# An antibody Fv against a Streptomyces Hsp90 activator homolog

The starting design was an antibody Fv set against a largely helical face of its target, the Activator of Hsp90 ATPase homolog 1-like protein from Streptomyces. All structures and binding effects described here were predicted, and none was measured.

Target: MSLNQFETVTPEGFSLPKAAVKLVNTAALAGWSTGWQWDEDSGGSPFVTVHVADRDTREYFKYTWHSRDTGTLRLRSKLHQAQAGAPWTDGPSVQAAMFRTREVADQRS

Starting design: VH: QVQLQESGAGLVKPSETLSLTCGVAGGSISDYNWSWIRQPPGKGLEWIGEINPSGSPNYNPSLKSRVTISVDTSKSQFSLKLSSVTAADTAVYYCARQGDGPDAGGYFEYWGQGTLVTVSS VL: DIQMTQSPSILSASVGDRVTITCRASYSIIGGLAWYQQKPGKAPTLVIYDASDLQSGVPSRFSGTESGTEFTLTISSLQPDDFATYYCQQYILPPFTFGQGTKLEIK

Modelled complex:
């Protein structure tokens, strides 16, 4: 089942993880572009990918929470791209990404 | 269990620099973000700023021109300097560790005991 | 800056009462709110984080809720140890800001 990327709750009753909501809220208030997309794996288990990107440099964080094995969403993937065109690398914790959005805002203030 | 202890001079003259150190024991300084918070006597709390283990700070804009926060991971310490102090800077100064885990953020899970700094004219 | 406005400033109550302290944010925020208890002469201690999550070691009579810009701290049955000043704090948008405090006095 393909899910609307703007839904905070799926038809199956899943909601965005609290960490994802905080990241999106913090990043959006800092002026970053934000979004998320729900999908299912081959076994039908829901997962959500959350992305935030600086509108200028396109520094990009991408996080995936997955419900397989537990029936609750758990963080599975953390990816970082330092700017447009840079390679994707292992990303930091969600807390560190939120700190980074605050750091960029501080530098521009 | 992590323990935080502020140290530094409790009396500072106007126009001089307030300087405090927070010692961190019973936990790793490298795994967390750290903050300074102050409270004027009988008043509320004010966030001064934060620092990550890499030494990158963010400051309250109201204090940014006068504040420097730094970290020394080899000594398990982080510090506060506040320049050009006035009587308005008289307060109890707290160091704090921010929360941990995937939901962690800028809330203050553990606090030092606090140290009163008086700016005396 | 996000301003946090607490009400009431002073709350008088008896042991066993249910009490509610309110904190309102000047902008809409989602989670990212903590409650602290501070007793005279001591550092604040964390009670609630993420608006509703109870810190380890805090009695279950404490709870937090959020709705829109309004956040509440509730003590279901007030105990003598709960006499203190309570602060809310947002940590979504720097500068991180605190409410002005609510002094809870036991009658």
């Amino acid at each position: 089942m393909s899910l609307n990327q703007f839904e905070t709750v799926t038809p199956e009753g899943f909601s965005l993880p609290k960490a994802a909501v905080k990241l999106v809220n913090t990043a959006a208030l800092a002026g970053w572009s934000t979004g998320w997309q729900w999908d299912e794996d081959s076994g039908g288990s829901p997962f959500v990918t959350v992305h935030v990107a600086d509108r200028d440099t396109r520094e990009y964080f991408k996080y995936t929470w997955h419900s397989r094995d537990t029936g609750t969403l758990r963080l599975r993937s953390k990816l970082h791209q330092a700017q447009a065109g840079a390679p994707w690398t292992d990303g930091p914790s969600v807390q560190a990404a939120m700190f980074r959005t605050r750091e960029v805002a501080d530098q521009r203030s | 269990q992590v323990q935080l202890q502020e140290s530094g001079a409790g009396l500072v003259k106007p126009s001089e620099t307030l300087s405090l150190t927070c010692g961190v024991a019973g936990g790793s300084i490298s795994d967390y973000n750290w903050s300074w918070i102050r409270q004027p006597p009988g008043k509320g709390l004010e966030w001064i700023g934060e620092i990550n283990p890499s030494g990158s700070p963010n400051y309250n804009p109201s204090l940014k021109s006068r504040v420097t926060i730094s970290v020394d991971t080899s000594k398990s310490q982080f510090s506060l300097k506040l320049s050009s102090v006035t009587a308005a800077d008289t307060a109890v100064y707290y160091c704090a560790r921010q929360g941990d885990g995937p939901d962690a953020g800028g809330y203050f899970e553990y606090w030092g005991q606090g140290t009163l700094v008086t700016v005396s004219s | 800056d996000i301003q946090m406005t607490q009400s009431p400033s002073i709350l008088s109550a008896s042991v066993g009462d249910r009490v509610t302290i309110t904190c309102r944010a000047s902008y809409s925020i989602i989670g990212g709110l903590a409650w602290y208890q501070q007793k005279p002469g001591k550092a604040p201690t964390l009670v609630i984080y993420d608006a509703s999550d109870l810190q380890s070691g805090v009695p279950s009579r404490f709870s937090g809720t959020e709705s829109g810009t309004e956040f509440t701290l509730t003590i279901s049955s007030l105990q003598p140890d709960d006499f203190a000043t309570y602060y809310c704090q947002q940590y979504i948008l720097p500068p991180f800001t605190f409410g002005q405090g609510t002094k809870l006095e036991i009658k």

HC and LC denote the binder's heavy and light chains, each numbered sequentially and not by an antibody scheme.

HC Asn33, Glu50, Asn52 and Asn58 gathered around target Phe99, with HC Glu50 also forming a salt bridge to target Arg102. CDR-H3 reached target Ala19 and Gln95. LC Ile30, Ile92 and Leu93 lay along the helical stretch from target Val21 to Leu29, while LC Asp50 and Asp53 paired with target Lys22 and Lys18, respectively. Each step made one change to the best design so far and was judged against it.

## 1. Serine in place of HC Gly106

The variant with serine in place of HC Gly106 was predicted to bind the target better. This CDR-H3 glycine had made no steady contact, whereas serine hydrogen-bonded to target Arg102. The backbones of HC Ala104 and Gly105 also gained hydrogen bonds to target Lys22 and Gln95, respectively, suggesting a better-settled loop. The change was kept.

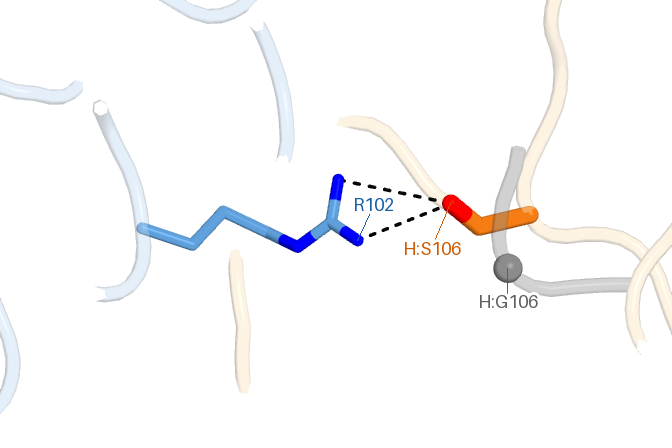
Serine in place of HC Gly106 beside target Arg102, with the old side chain gray, the new one orange and target residues blue. Throughout, dashed lines are the polar contacts of just the one model drawn; the discussion ignores those that don't recur across predictions.

## 2. Tryptophan in place of HC Ser56

The computed outcome of tryptophan in place of HC Ser56 was a large loss of binding. The CDR-H2 serine had hydrogen-bonded to target Glu103. The variant could not be placed reliably, so crowding by the bulky indole was only a possible cause. Serine stayed.

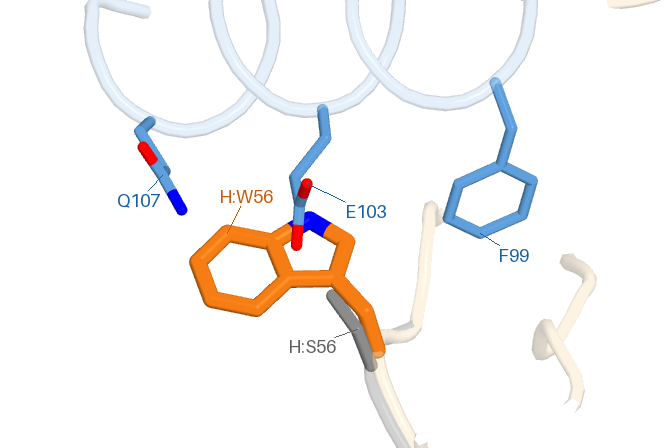
Tryptophan in place of HC Ser56, laid onto the earlier pose near target Phe99, Glu103 and Gln107.

## 3. Tyrosine in place of HC Ser56

Tyrosine in place of HC Ser56 was expected to leave the binder far less able to bind the target. Again no dependable pose emerged. Tyrosine retained a hydroxyl, but carried it much farther from the backbone. Both aromatic results suggested that the approach to target Glu103 suited a small residue, and serine was retained.

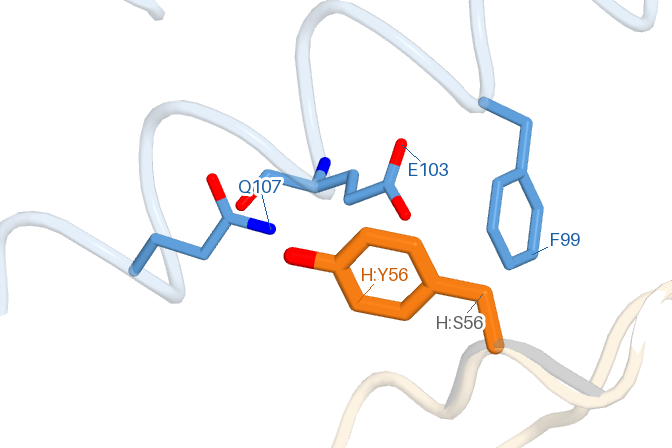
Tyrosine in place of HC Ser56, overlaid on the earlier pose with target Phe99, Glu103 and Gln107.

## 4. Threonine in place of LC Ile92

With threonine in place of LC Ile92, predicted binding was much lower. The CDR-L3 isoleucine had rested against target Lys22 and Asn25, its backbone hydrogen-bonded to target Thr26. The pose shifted, threonine met target Gln95 and Phe99 instead, and HC Ala104 lost its hold on target Lys22 and Gln95. The larger nonpolar side chain had probably helped position the binder. The change was dropped.

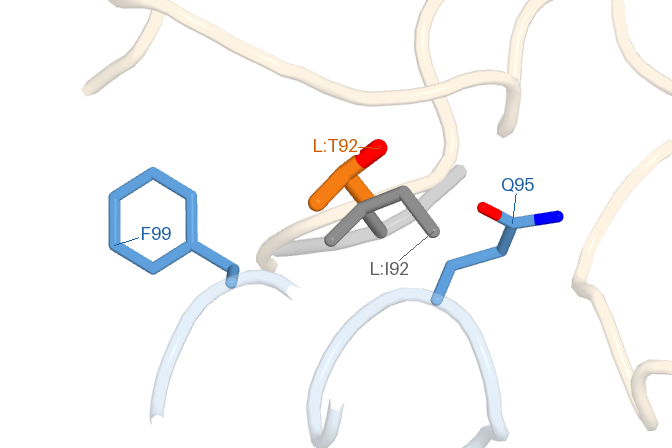
Threonine in place of LC Ile92 near target Gln95 and Phe99, with the old binder laid onto the new pose.

## 5. Glutamate in place of LC Pro94

Glutamate in place of LC Pro94 gave a binder modelled as far looser than the best design so far. Proline had packed against target Arg102. Although glutamate could in principle pair with arginine, it found no lasting partner, and the binder sat differently. The proline ring may have maintained the shape of CDR-L3, and it was kept.

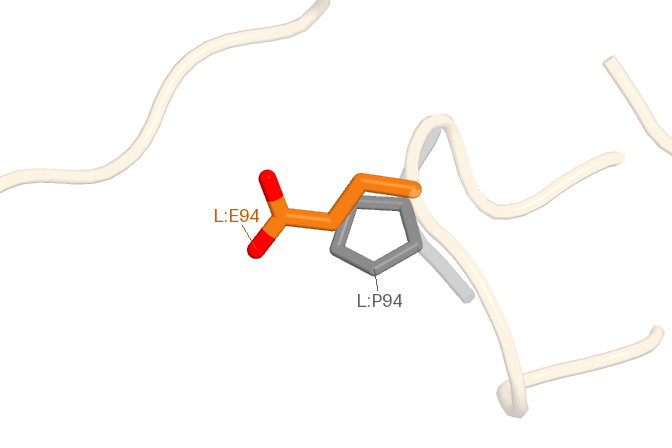
Glutamate in place of LC Pro94, with the old binder laid onto the new pose and no target residue close enough to draw.

## 6. Leucine in place of LC Ile30

Leucine in place of LC Ile30 seemed to hurt predicted binding badly. In CDR-L1, isoleucine had contacted target Asn4 and Val21 and made a backbone hydrogen bond to target Asn25. The variant had no trustworthy pose. Since the two side chains differed in branching but not size, shape may have mattered. Isoleucine remained.

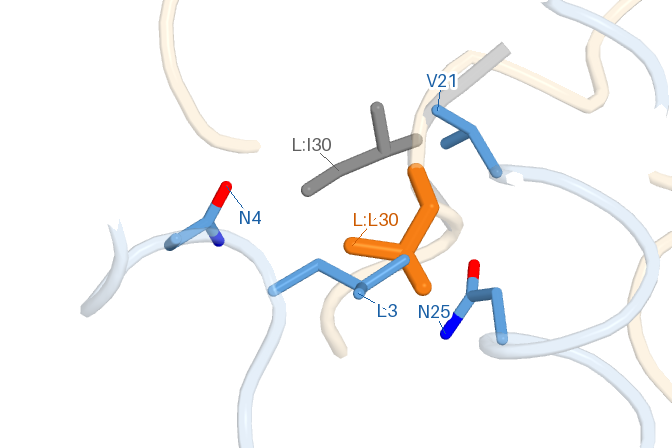
Leucine in place of LC Ile30, set onto the earlier pose among target Leu3, Asn4, Val21 and Asn25.

## 7. Aspartate in place of LC Gly31

The variant with aspartate in place of LC Gly31 was predicted to bind far worse. This CDR-L1 glycine had only grazed target Lys22. An acid near a lysine might have been favorable, but the complex could not be modelled with confidence. The site perhaps needed glycine's small size or backbone freedom, and the change was discarded.

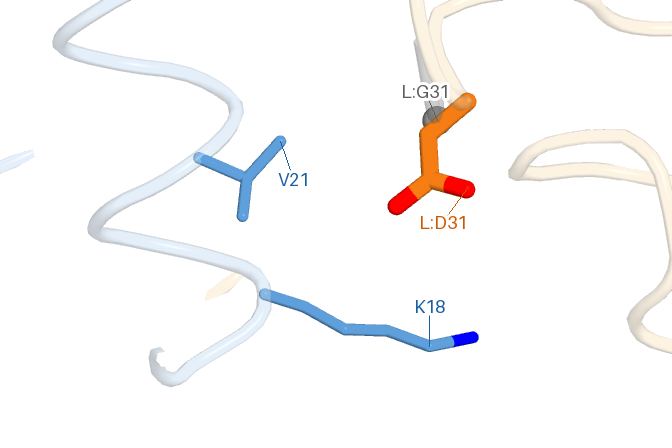
Aspartate in place of LC Gly31, with target Lys18 and Val21.

## 8. Glycine in place of LC Ile30

The outcome of glycine in place of LC Ile30 was a large predicted loss of binding. It removed the side chain that had met target Asn4 and Val21, and left the pose uncertain. Taken with the leucine result, this suggested a need for isoleucine's particular shape, which was retained.

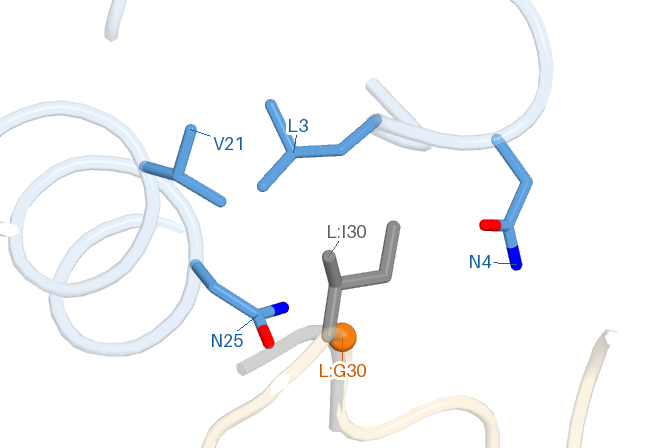
Glycine in place of LC Ile30, laid onto the earlier pose with target Leu3, Asn4, Val21 and Asn25.

## 9. Proline in place of HC Gly101

Proline in place of HC Gly101 was expected to leave the binder better able to bind the target. Glycine had lacked a stable contact, while the proline ring lay against target Gln95. HC Ala104 gained packing with target Ala19, although HC Asn58 left target Phe99. Proline plausibly both added contact surface and stiffened CDR-H3. It was carried forward alongside HC Ser106.

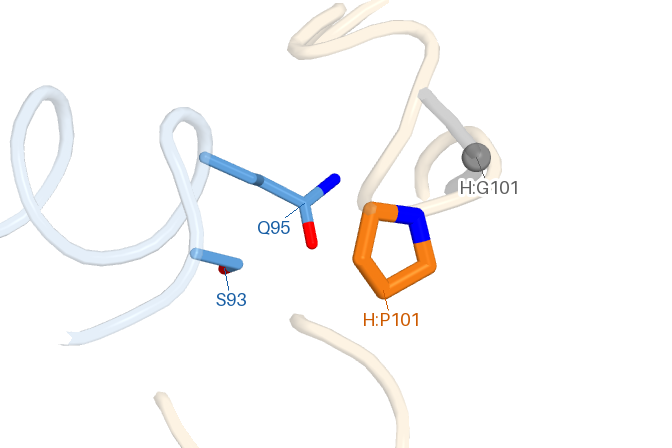
Proline in place of HC Gly101, with target Ser93 and Gln95.

## 10. Tyrosine in place of HC Asn52

For tyrosine in place of HC Asn52, computed binding was much lower. The CDR-H2 asparagine had sat against target Phe99. A second ring might have stacked there, but no reliable arrangement was found, possibly for lack of room. Asparagine stayed.

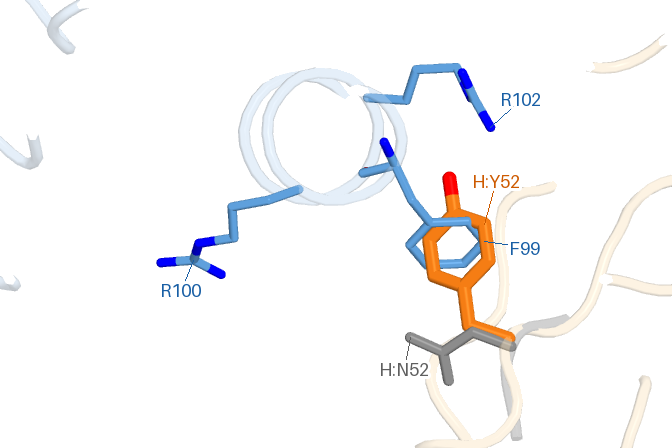
Tyrosine in place of HC Asn52, overlaid on the earlier pose near target Phe99, Arg100 and Arg102.

## 11. Phenylalanine in place of HC Asn58

With phenylalanine in place of HC Asn58, the binder was predicted to be far looser than the best design so far. Asparagine had packed against target Arg102. Like the other aromatic changes in CDR-H2, this one yielded no convincing pose, suggesting that the loop tolerated bulk poorly. It was set aside.

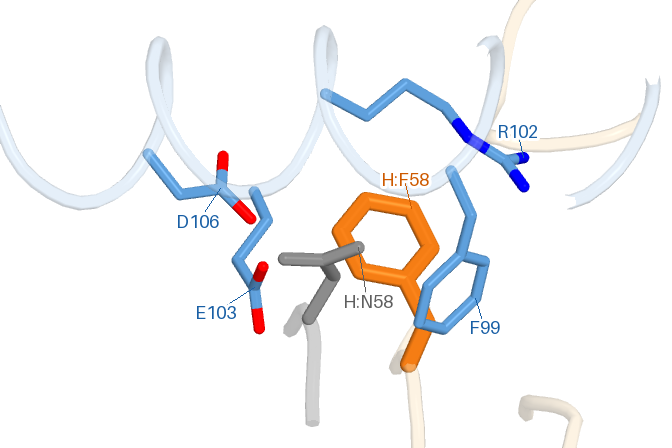
Phenylalanine in place of HC Asn58, with target Phe99, Arg102, Glu103 and Asp106.

## 12. Aspartate in place of HC Pro102

Aspartate in place of HC Pro102 seemed to help predicted binding. The CDR-H3 proline had merely brushed target Ala19. In a shifted pose, aspartate lay against target Leu75, Lys78 and Ser93, forming a salt bridge with the lysine, a strand residue. HC Pro101 gained packing with target Ser93 and a backbone-to-backbone hydrogen bond with target Gln95, and HC Ala104 settled against target Lys22.

In exchange, HC Asn33 and Glu50 left target Phe99, and the salt bridge from HC Glu50 to target Arg102 broke. The new charge pair and closer CDR-H3 fit apparently outweighed these losses. The change was kept.

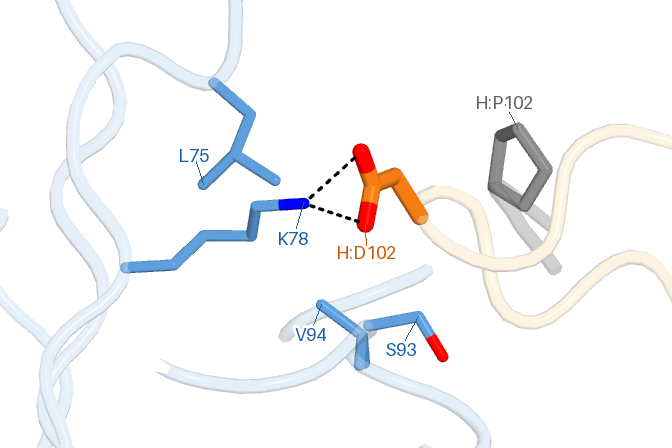
Aspartate in place of HC Pro102, with target Leu75, Lys78, Ser93 and Val94.

## 13. Proline in place of LC Ile92

The variant with proline in place of LC Ile92 was predicted to bind far worse. Isoleucine had by now come to rest on target Lys22, Thr26 and Met98, with a backbone hydrogen bond to target Gln95. Proline only skimmed target Thr26, Met98 and Phe99, and neighboring LC Leu93 lost contact with target Arg102. The ring probably filled the site poorly and constrained the backbone. Isoleucine stayed.

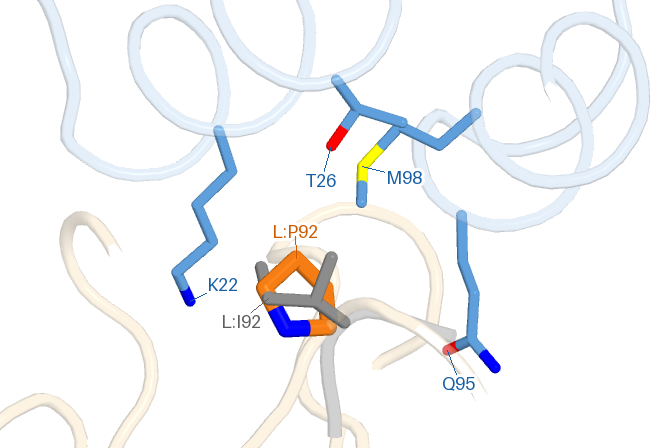
Proline in place of LC Ile92, with target Lys22, Thr26, Gln95 and Met98.

## 14. Glutamine in place of LC Asp50

The modelled outcome of glutamine in place of LC Asp50 was a large loss of binding. The CDR-L2 aspartate had formed a salt bridge with target Lys22, which glutamine reduced to a neutral hydrogen bond. Packing against target Lys18 survived, but hydrogen bonds to it from this position's backbone and from LC Ser52 did not. The negative charge appeared important, and aspartate was retained.

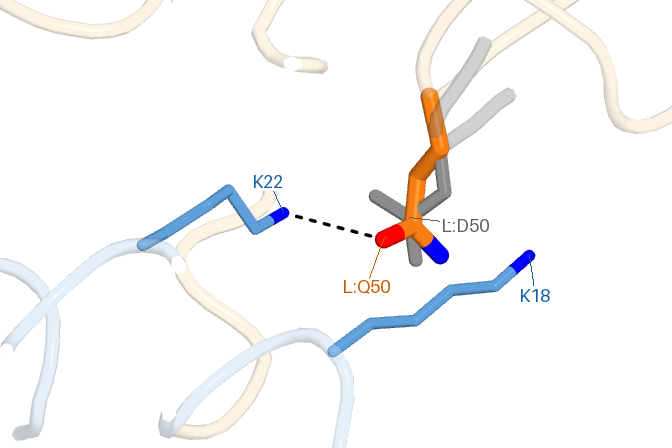
Glutamine in place of LC Asp50, with target Lys18 and Lys22.

## 15. Glycine in place of HC Ala104

Glycine in place of HC Ala104 was expected to leave the binder less able to bind the target. Alanine had nestled among target Lys22, Gln95 and Met98, its backbone hydrogen-bonded to the lysine. Glycine made only glancing contacts, and HC Asp102 lost its packing against target Lys78. HC Glu50 regained its salt bridge to target Arg102, but this apparently did not make up for the missing methyl group in CDR-H3. Alanine remained.

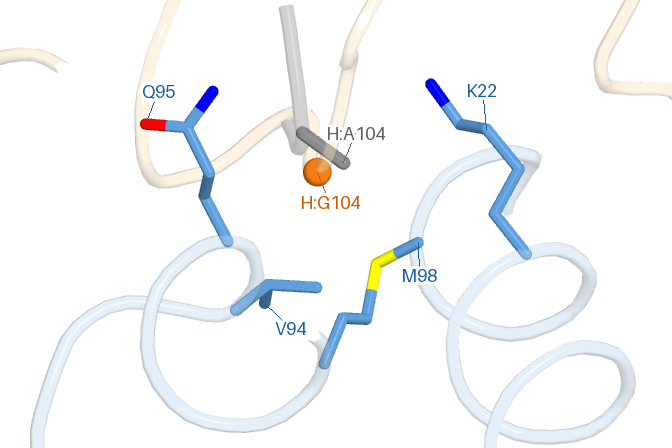
Glycine in place of HC Ala104, with target Lys22, Val94, Gln95 and Met98.

## 16. Tyrosine in place of LC Ser28

For tyrosine in place of LC Ser28, predicted binding was lower. The CDR-L1 serine had hydrogen-bonded to target Asn25, whereas tyrosine made no persistent contact, perhaps because its hydroxyl overshot that partner. The bond between LC Ser52 and target Lys18 also disappeared. The change was dropped.

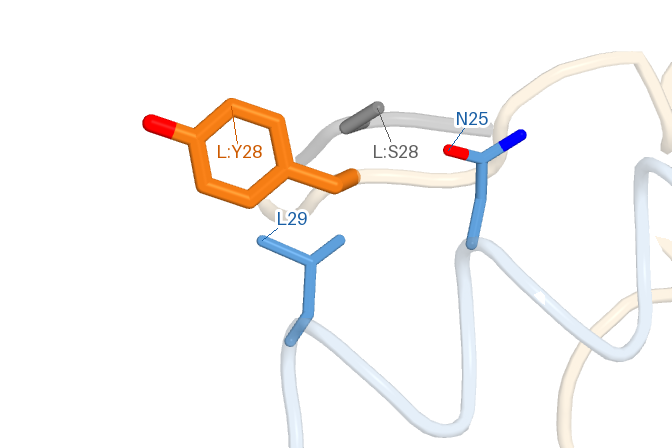
Tyrosine in place of LC Ser28, with target Asn25 and Leu29.

## 17. Threonine in place of LC Ile92, revisited

Threonine in place of LC Ile92, now alongside HC Pro101 and Asp102, gave a binder modelled as far looser than the best design so far. Isoleucine's packing and its backbone bond to target Gln95 gave way to faint contact with target Thr26 and Met98. As in step 4, a smaller, more polar side chain seemed a poor substitute, and it was not kept.

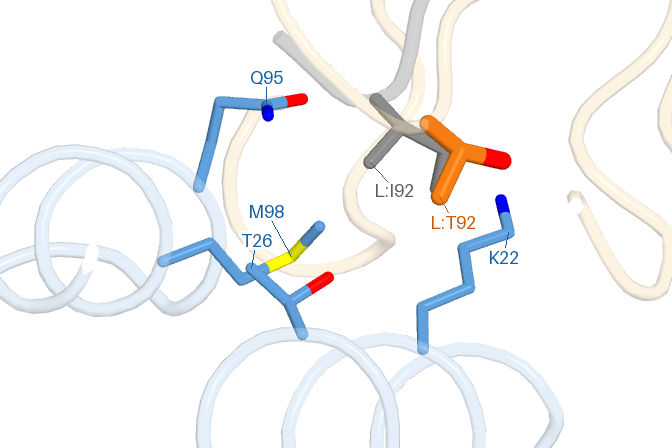
Threonine in place of LC Ile92, with target Lys22, Thr26, Gln95 and Met98.

## The resulting design and the target's preferences

The best design overall came from step 12 and combined HC Pro101, Asp102 and Ser106, all in CDR-H3. It was predicted to bind far better than the start, with a confidently modelled interface.

Final design: VH: QVQLQESGAGLVKPSETLSLTCGVAGGSISDYNWSWIRQPPGKGLEWIGEINPSGSPNYNPSLKSRVTISVDTSKSQFSLKLSSVTAADTAVYYCARQGDPDDAGSYFEYWGQGTLVTVSS VL: DIQMTQSPSILSASVGDRVTITCRASYSIIGGLAWYQQKPGKAPTLVIYDASDLQSGVPSRFSGTESGTEFTLTISSLQPDDFATYYCQQYILPPFTFGQGTKLEIK

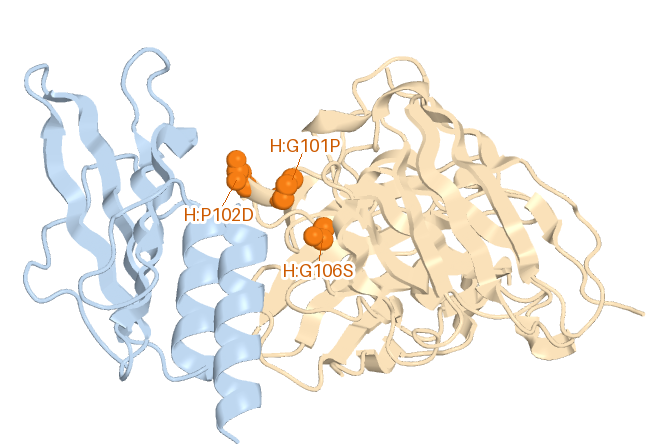
The whole final complex, with the target pale blue, the binder pale orange and side chains that differ from the start as orange spheres.

In CDR-H3, the predictions favored a rigid proline at HC 101 against target Ser93 and Gln95, an acid at HC 102 for target Lys78, and a small nonpolar group at HC 104 among target Lys22, Gln95 and Met98. Serine at HC 106 was favored when introduced, although it made no steady contact in the final pose.

On the light chain, they favored acids facing target Lys18 and Lys22, as supplied by LC Asp50 and the untested Asp53. They also preferred isoleucine at LC 30 and 92 against the helices, a short hydrogen-bonding side chain at LC 28 for target Asn25, and proline at LC 94, which finally lay on target Phe99.

The predictions disfavored neutralizing LC Asp50, trimming HC Ala104, reshaping either isoleucine or putting tyrosine at LC 28. In the earlier pose, where these changes were tested, they also disfavored acids at LC 31 and 94 and aromatic rings at HC 52, 56 and 58.